# Minibinder design against bacterial toluene monooxygenase

Toluene monooxygenase target sequence: MNPIENAGFTHVGPVLESSETARGIVRAIQSLNPEVEIYDHGAYLRVLAPQRCVVTRIAIERTLGRTFHLPSDLECVMPSFKGQFFVNESEARWTAGNT

Starting binder sequence: GKYEFTFIRTSAVKNLSEESIERLKSRFLKFIEKLEKEDPDPEVVEEAIEDLVNIGLPFSYRRIN

Co-folded model of the target and the binder:
Amino acid sequence: MNPIENAGFTHVGPVLESSETARGIVRAIQSLNPEVEIYDHGAYLRVLAPQRCVVTRIAIERTLGRTFHLPSDLECVMPSFKGQFFVNESEARWTAGNT
Amino acid sequence: GKYEFTFIRTSAVKNLSEESIERLKSRFLKFIEKLEKEDPDPEVVEEAIEDLVNIGLPFSYRRIN
């Protein structure tokens, strides 16, 4: 049954194209989401946290050592994600849903 | 590519600007094209497509050929 995975989910987060930038984003996510798991598929990194995944611009800038703009710089390295995606200039979050 | 993608607006993107949606659509398509070019293993490419279109980024797809 194809739609079961599309109708509900418990783990959420971005899929990031592997790069120095992506690894810095992952470190920032790990600092803010203690239950997060990172899966390295070579070409991309899958980030999954139970129910909610949150990352702030400031945390990303801290790990990268340079300026970082939300949403544009994140969206340039995030070919996909799981969950409902919310973003403004200060933070990005992915949340679980029941649909 | 070997796949045709159709964008579908779901609740996953309901709070995004049109600029964000266009950027995400473009990034997704460029990433799939890159995977097909750099990694010829069709199982890896299809697994990535399934992950990318499942619940999150709102595409459906079909194999062409």
């Amino acid at each position: 049954m194809n739609p079961i995975e599309n109708a509900g989910f418990t783990h959420v987060g971005p899929v990031l194209e592997s790069s120095e930038t992506a690894r810095g984003i992952v470190r920032a996510i790990q600092s803010l989401n203690p239950e997060v798991e990172i899966y390295d598929h070579g070409a991309y990194l899958r980030v999954l946290a139970p129910q909610r995944c949150v990352v702030t611009r400031i945390a990303i800038e801290r790990t990268l050592g340079r300026t970082f703009h939300l949403p544009s710089d994140l969206e340039c390295v995030m070919p996909s994600f799981k969950g409902q995606f919310f973003v403004n200039e200060s933070e990005a979050r992915w949340t679980a849903g029941n649909t | 590519g070997k796949y045709e993608f159709t964008f579908i607006r779901t609740s996953a993107v309901k709070n995004l600007s049109e600029e964000s949606i266009e950027r995400l659509k473009s990034r997704f398509l460029k990433f799939i094209e890159k995977l097909e070019k750099e990694d010829p293993d069709p199982e890896v490419v299809e697994e990535a497509i399934e992950d990318l279109v499942n619940i999150g980024l709102p595409f459906s797809y079909r194999r062409i050929n």

All structures and outcomes here were computed rather than measured, and real binding may differ.

## The helices and flanking loops

Round 1 changed the binder from R to K at position 23, D to S at 51, L to M at 52 and G to A at 56, and predicted affinity decreased. K23 and S51 lost the salt bridges to target E75 and R46, respectively, while M52 traded target V15 for Y44. New packing of A56 against target F81 and K82 apparently did not compensate. The starting design remained the template, the best design so far.

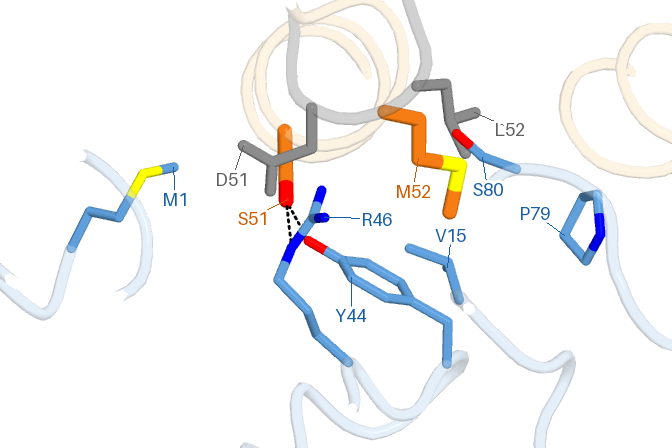
L to M at 52 and D to S at 51, with old side chains gray, new ones orange and target residues, including Y44, R46 and S80, blue. Each close-up shows one of several predicted models, with close polar atoms joined by dashes; the text follows the consensus of the predictions, so the two can differ.

In round 2, F to V at position 31 and D to G at 51 sharply reduced predicted binding. The binder could not be placed reliably. The smaller residues probably sacrificed both the ring's packing on target Y44 and P79 and the aspartate's polar bonds to target Y44 and R46.

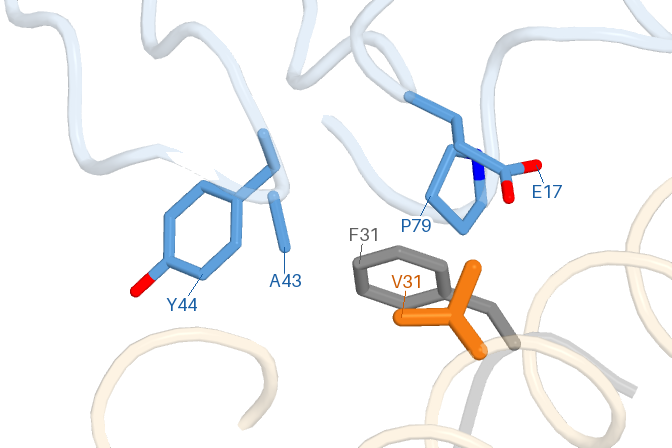
F to V at 31, with target E17, A43, Y44 and P79.

Round 3 made I to H at position 8 and L to G at 57, and the modelled interface improved greatly. Position 8 had no lasting target contact either way. G57 gave up the leucine's packing on target S80 and F81, but binder N54 gained hydrogen bonds to target R46 and S80, and L52 reached target Y44. Removing bulk may have let the second helix settle. This became the template.

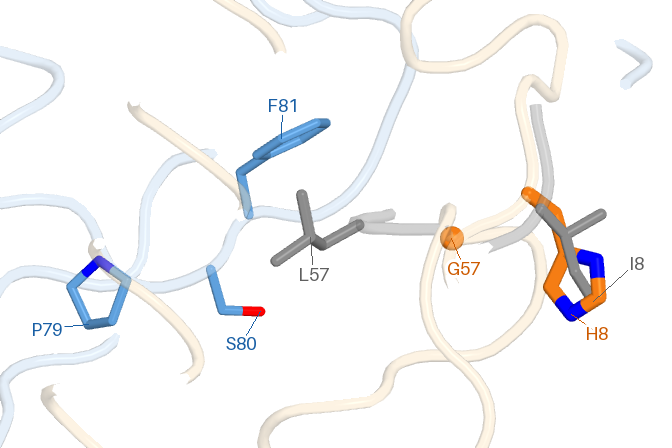
L to G at 57 and I to H at 8, with target P79, S80 and F81.

Round 4 combined R to M at position 23, F to Y at 31, L to E at 35 and D to H at 51, which was predicted to destabilize the complex strongly. As in round 1, the salt bridges to target E75 and R46 disappeared, a plausible cost. Binder A12 and N15 also lost their packing on target F81 and F86.

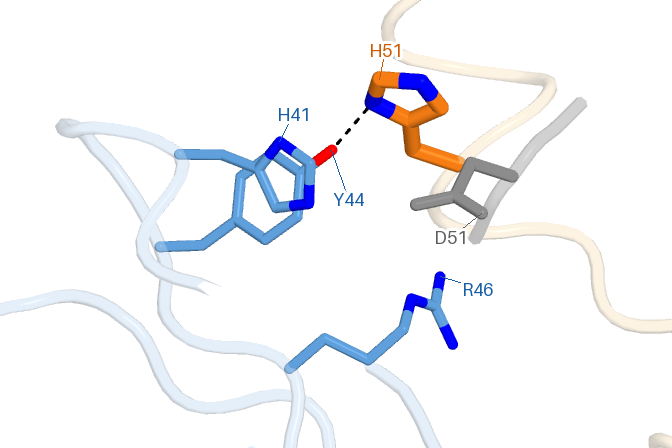
D to H at 51, with target H41, Y44 and R46.

With K to L at position 2, S to E at 11, S to K at 26 and R to A at 27, round 5 increased predicted affinity. Positions 2 and 26 lay outside the interface, and E11 only grazed target Q84. A27 still touched target C76, without the arginine's hydrogen bond, while binder F28 took over packing on target P79. A small residue may have given that ring access to the proline. All four edits entered the template.

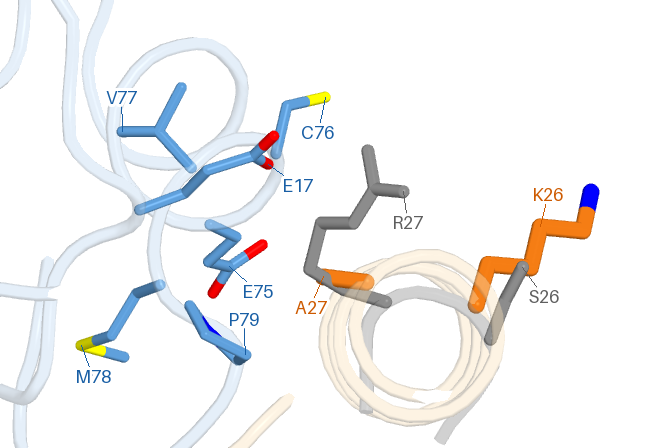
R to A at 27 and S to K at 26, with target E17, C76 and P79.

## Around target Y44, S80 and F81

Round 6 tried K to A at position 14 and P to F at 58, leaving predicted binding essentially unchanged. Position 14 had no steady partner. F58 added target S80 to the proline's contact with F81, and binder V13, L52 and I55 gained packing. Lost polar bonds from D51 and N54 to target R46 and S80 may have offset this. Neither edit was kept.

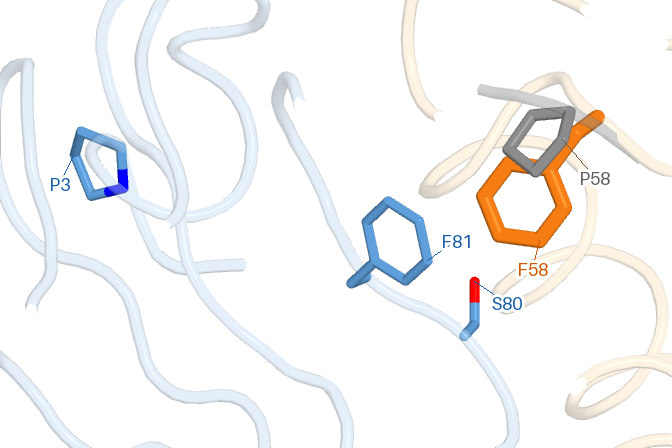
P to F at 58, with target P3, S80 and F81.

After F to M at position 31 and L to V at 52 in round 7, the modelled interface deteriorated. M31 kept the ring's partners, though perhaps with a poorer fit. The shorter V52 no longer packed on target V15 or S80, and binder A12 lost target F81.

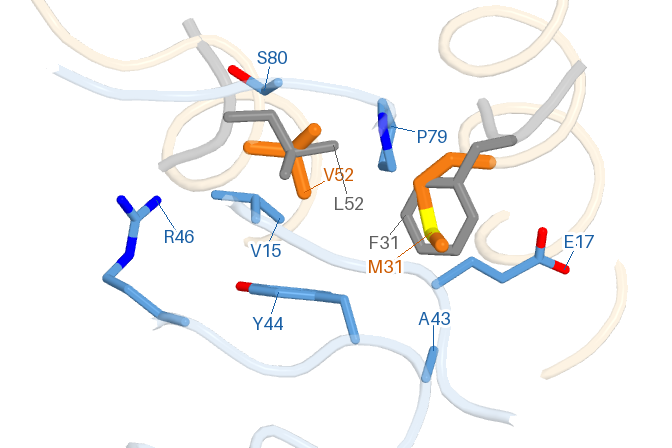
F to M at 31 and L to V at 52, with target V15, Y44, P79 and S80.

Round 8 introduced R to H at position 23 and G to E at 56, and predicted affinity decreased. H23 held target E75 by a hydrogen bond instead of a salt bridge. E56 gained a salt bridge to target K82, but binder N54 lost its hydrogen bonds to target S80 and F81, suggesting that the added side chain disturbed the local fit.

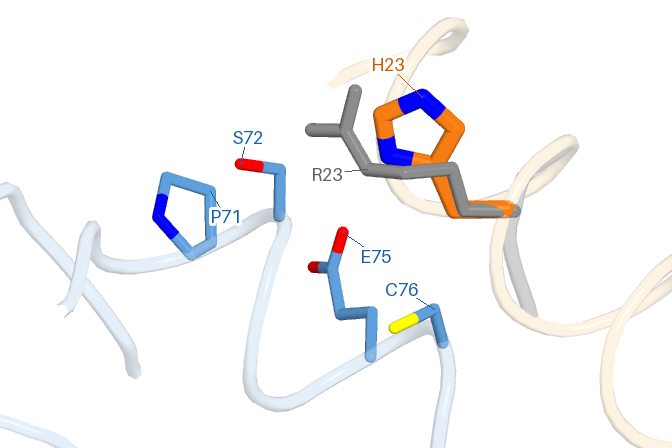
R to H at 23, with target S72, E75 and C76.

In round 9, L to I at position 29, A to I at 48, I to V at 49 and P to F at 58 were predicted to stabilize the complex. Positions 29 and 49 made no steady target contact. Much of round 6 recurred, including F58 on target S80 and F81 and the loss of D51's salt bridge. I48 now rested against target Y44, which alanine had scarcely reached. That hydrophobic contact plausibly made the difference, though it was not tested alone. This design became the template.

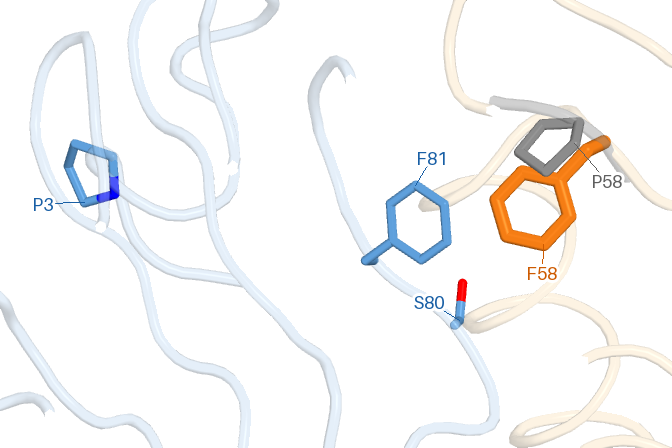
P to F at 58, with target P3, S80 and F81.

## The target strand at F85 and the central patch

Round 10 made E to V at position 11 and A to V at 12, and predicted binding fell steeply. Neither valine engaged the target. E11's hydrogen bond to target Q84 was gone, as were A12's packing on target F81 and backbone pairing with F85. A branched side chain may fit poorly against this strand.

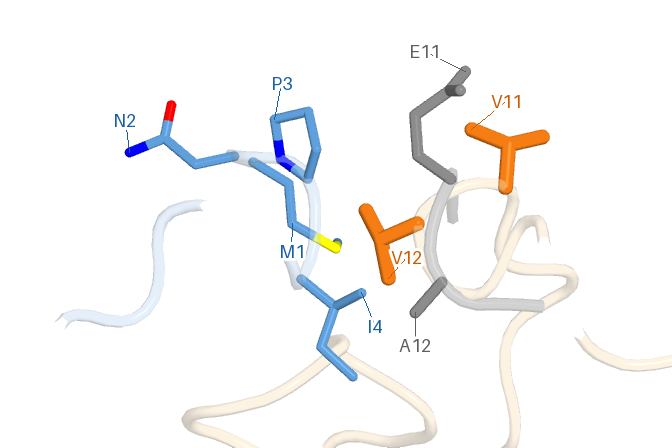
A to V at 12 and E to V at 11, with the old binder laid onto the new pose and target M1, N2, P3 and I4 drawn.

With A to F at position 12 and F to L at 59 in round 11, the modelled interface deteriorated markedly. F12 kept the backbone bond to target F85 but lay against F9, G83 and Q84 instead of F81, perhaps too large for alanine's place. L59 lost a marginal contact with target P79, and binder D51 lost its hydrogen bond to target Y44.

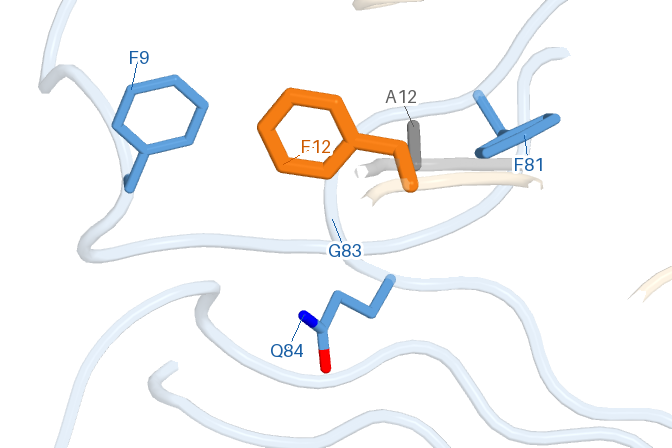
A to F at 12, with target F9, F81, G83 and Q84.

Round 12 brought A to V at position 12, A to W at 27, F to M at 31 and D to W at 51, and predicted affinity decreased sharply. No dependable binding arrangement emerged. The tryptophans may have crowded target C76 and Y44, where much smaller residues had sat.

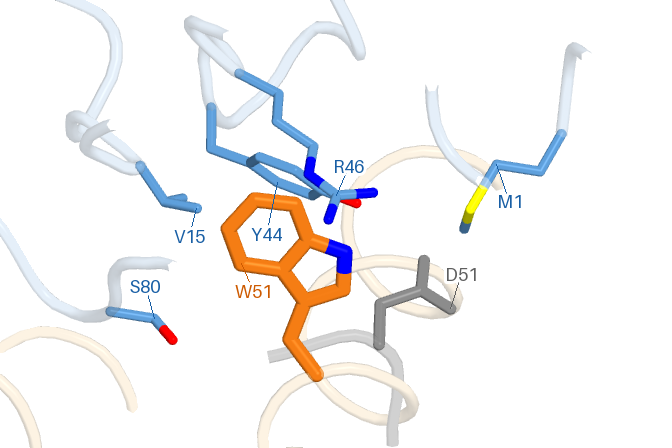
D to W at 51, overlaid on the template's pose, with target Y44, R46 and S80.

Round 13 paired L to F at position 35 with I to V at 55, greatly reducing predicted binding. F35 gained packing on target A43, while V55 moved from target V15 and R46 to F81 and K82. Binder L52 lost target P79, and G56 lost its hydrogen bond to target S80, so the second helix probably sat less well.

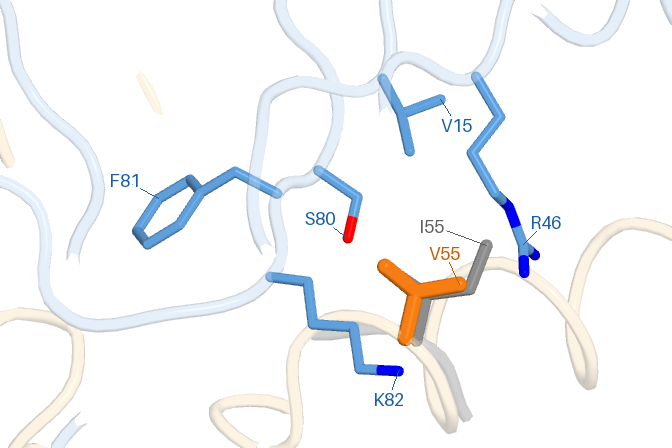
I to V at 55, with target V15, R46, F81 and K82.

In round 14, A to R at position 12, F to H at 31, L to I at 35 and L to K at 52 were predicted to destabilize the complex severely. The binder shifted: R12 left target F81, H31 left target E17 and A43, and K52 left target Y44 and P79. Polar and charged side chains likely suited these packing sites poorly.

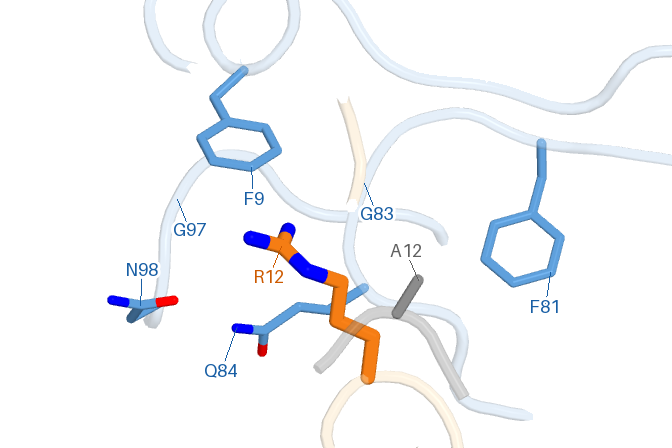
A to R at 12, with target F9, F81 and Q84.

Round 15 changed V to Y at position 13, L to W at 24, K to E at 34 and I to Y at 55, and predicted affinity dropped heavily. The binder's placement was uncertain. Large rings may have overfilled the space around target F81 and V15, and E34 would be expected to repel target E17, the lysine's former partner.

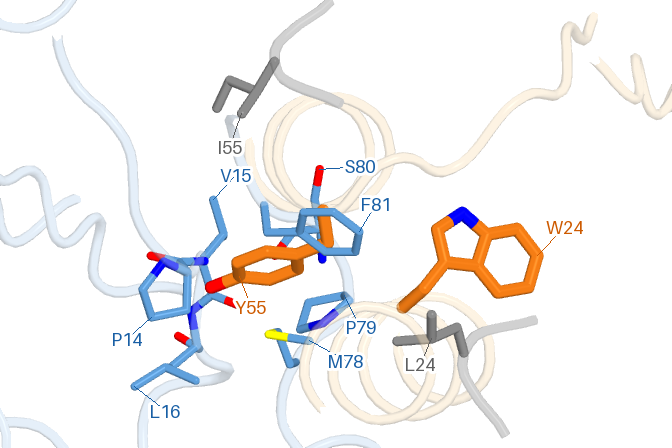
I to Y at 55 and L to W at 24, overlaid on the template's pose, with target V15, M78 and F81.

Round 16 made E to R at position 11, L to I at 35, D to N at 51 and G to L at 56, and the modelled interface deteriorated substantially. I35 stayed peripheral. Positions 11, 51 and 56 lost their hydrogen bonds to target Q84, Y44 and S80, respectively, which new packing by L56 apparently could not replace.

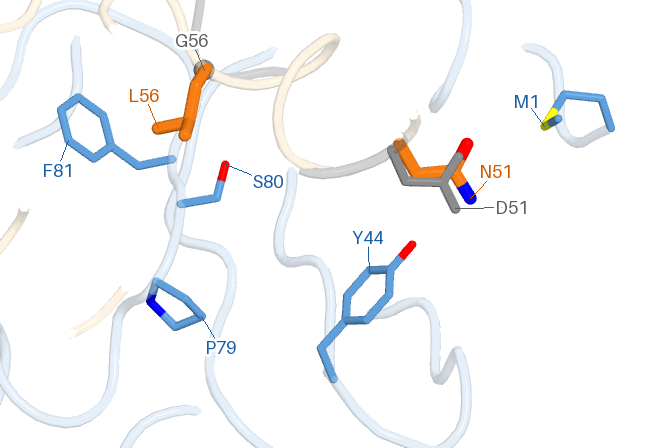
G to L at 56 and D to N at 51, with target Y44, S80 and F81.

## Between target E75 and F85

In round 17, A to S at position 12 and S to T at 20 strongly reduced predicted binding. Both retained their hydrogen bonds, to target F85 and E75. However, S12 stopped packing on target F81, and binder L24 lost target E75. These modest changes did not fully explain so large an effect.

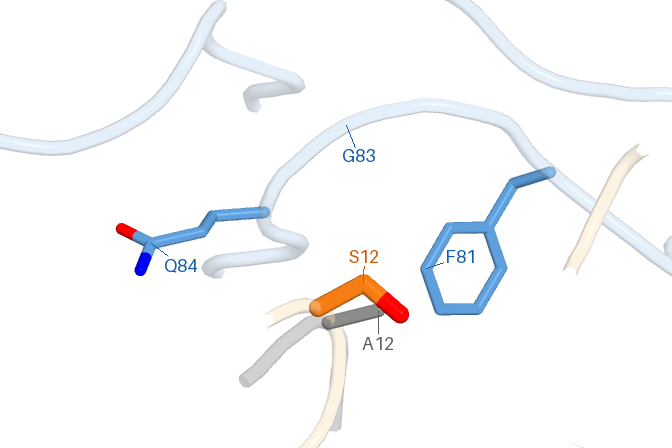
A to S at 12, with target F81, G83 and Q84.

Round 18 tested A to L at position 12 and F to V at 31, and predicted affinity decreased. V31 kept the ring's partners. L12 touched target N6, F81 and Q84 but lost the backbone bond to F85, and binder N15 left target F86, as though the leucine had pushed the loop away.

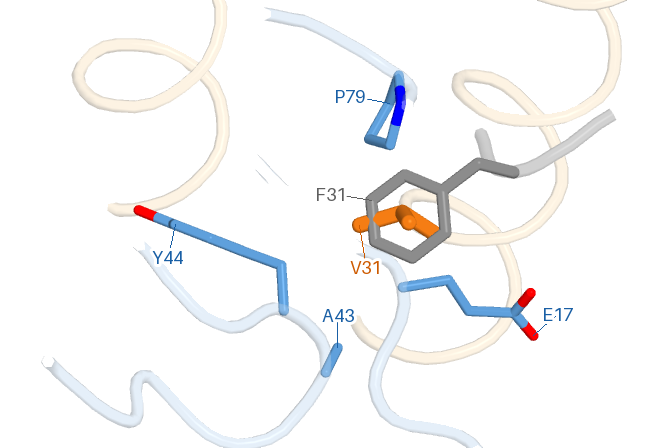
F to V at 31, with target E17, A43, Y44 and P79.

Round 19 combined E to Y at position 11, R to Q at 23, L to V at 52 and F to I at 58, and predicted binding was greatly reduced. No reliable structure of the complex resulted. Likely costs were the hydrogen bond to target Q84, the salt bridge to target E75 and packing around target S80.

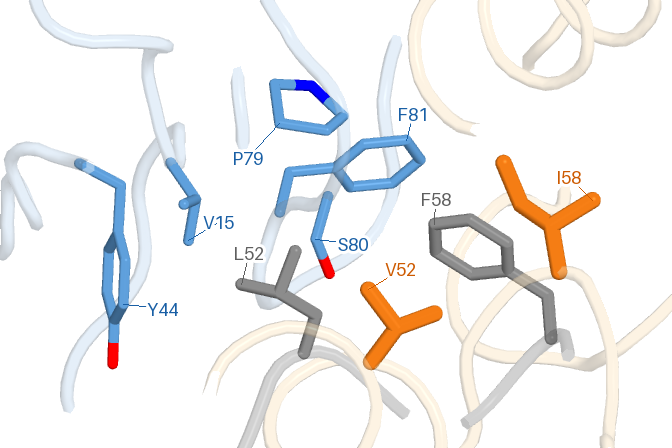
L to V at 52 and F to I at 58, overlaid on the template's pose, with target Y44, P79, S80 and F81.

## The whole interface

The best design came from round 9 and carried the edits of rounds 3, 5 and 9. Its interface was modelled with confidence, and its predicted binding was far better than the starting design's.

Final binder sequence: GLYEFTFHRTEAVKNLSEESIERLKKAFIKFIEKLEKEDPDPEVVEEIVEDLVNIGGFFSYRRIN

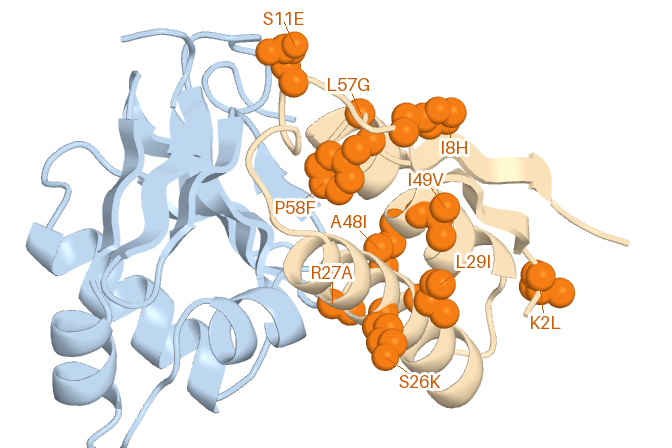
The final complex, with the target pale blue, the binder pale orange and side chains that differ from the start as orange spheres.

Because edits always came in groups, preferences at single positions were inferred. The predictions favored hydrophobic cover over target Y44 and P79 to F81, supplied by aromatic binder residues at 28, 31 and 58 and aliphatic ones at 13, 24, 48 and 52, with I55 reaching target V15. Polar contacts surrounded this patch: binder S20 and R23 with target E75, K34 with target E17, D51 with target Y44, and E11 with target Q84.

They also favored small binder residues: alanine at 12, where the backbone paired with target F85, alanine at 27, and glycine at 56 and 57. Designs that enlarged positions 12 or 56, replaced F31, L52 or I55, or gave up R23 or D51 were consistently disfavored, even when the new side chains found contacts of their own.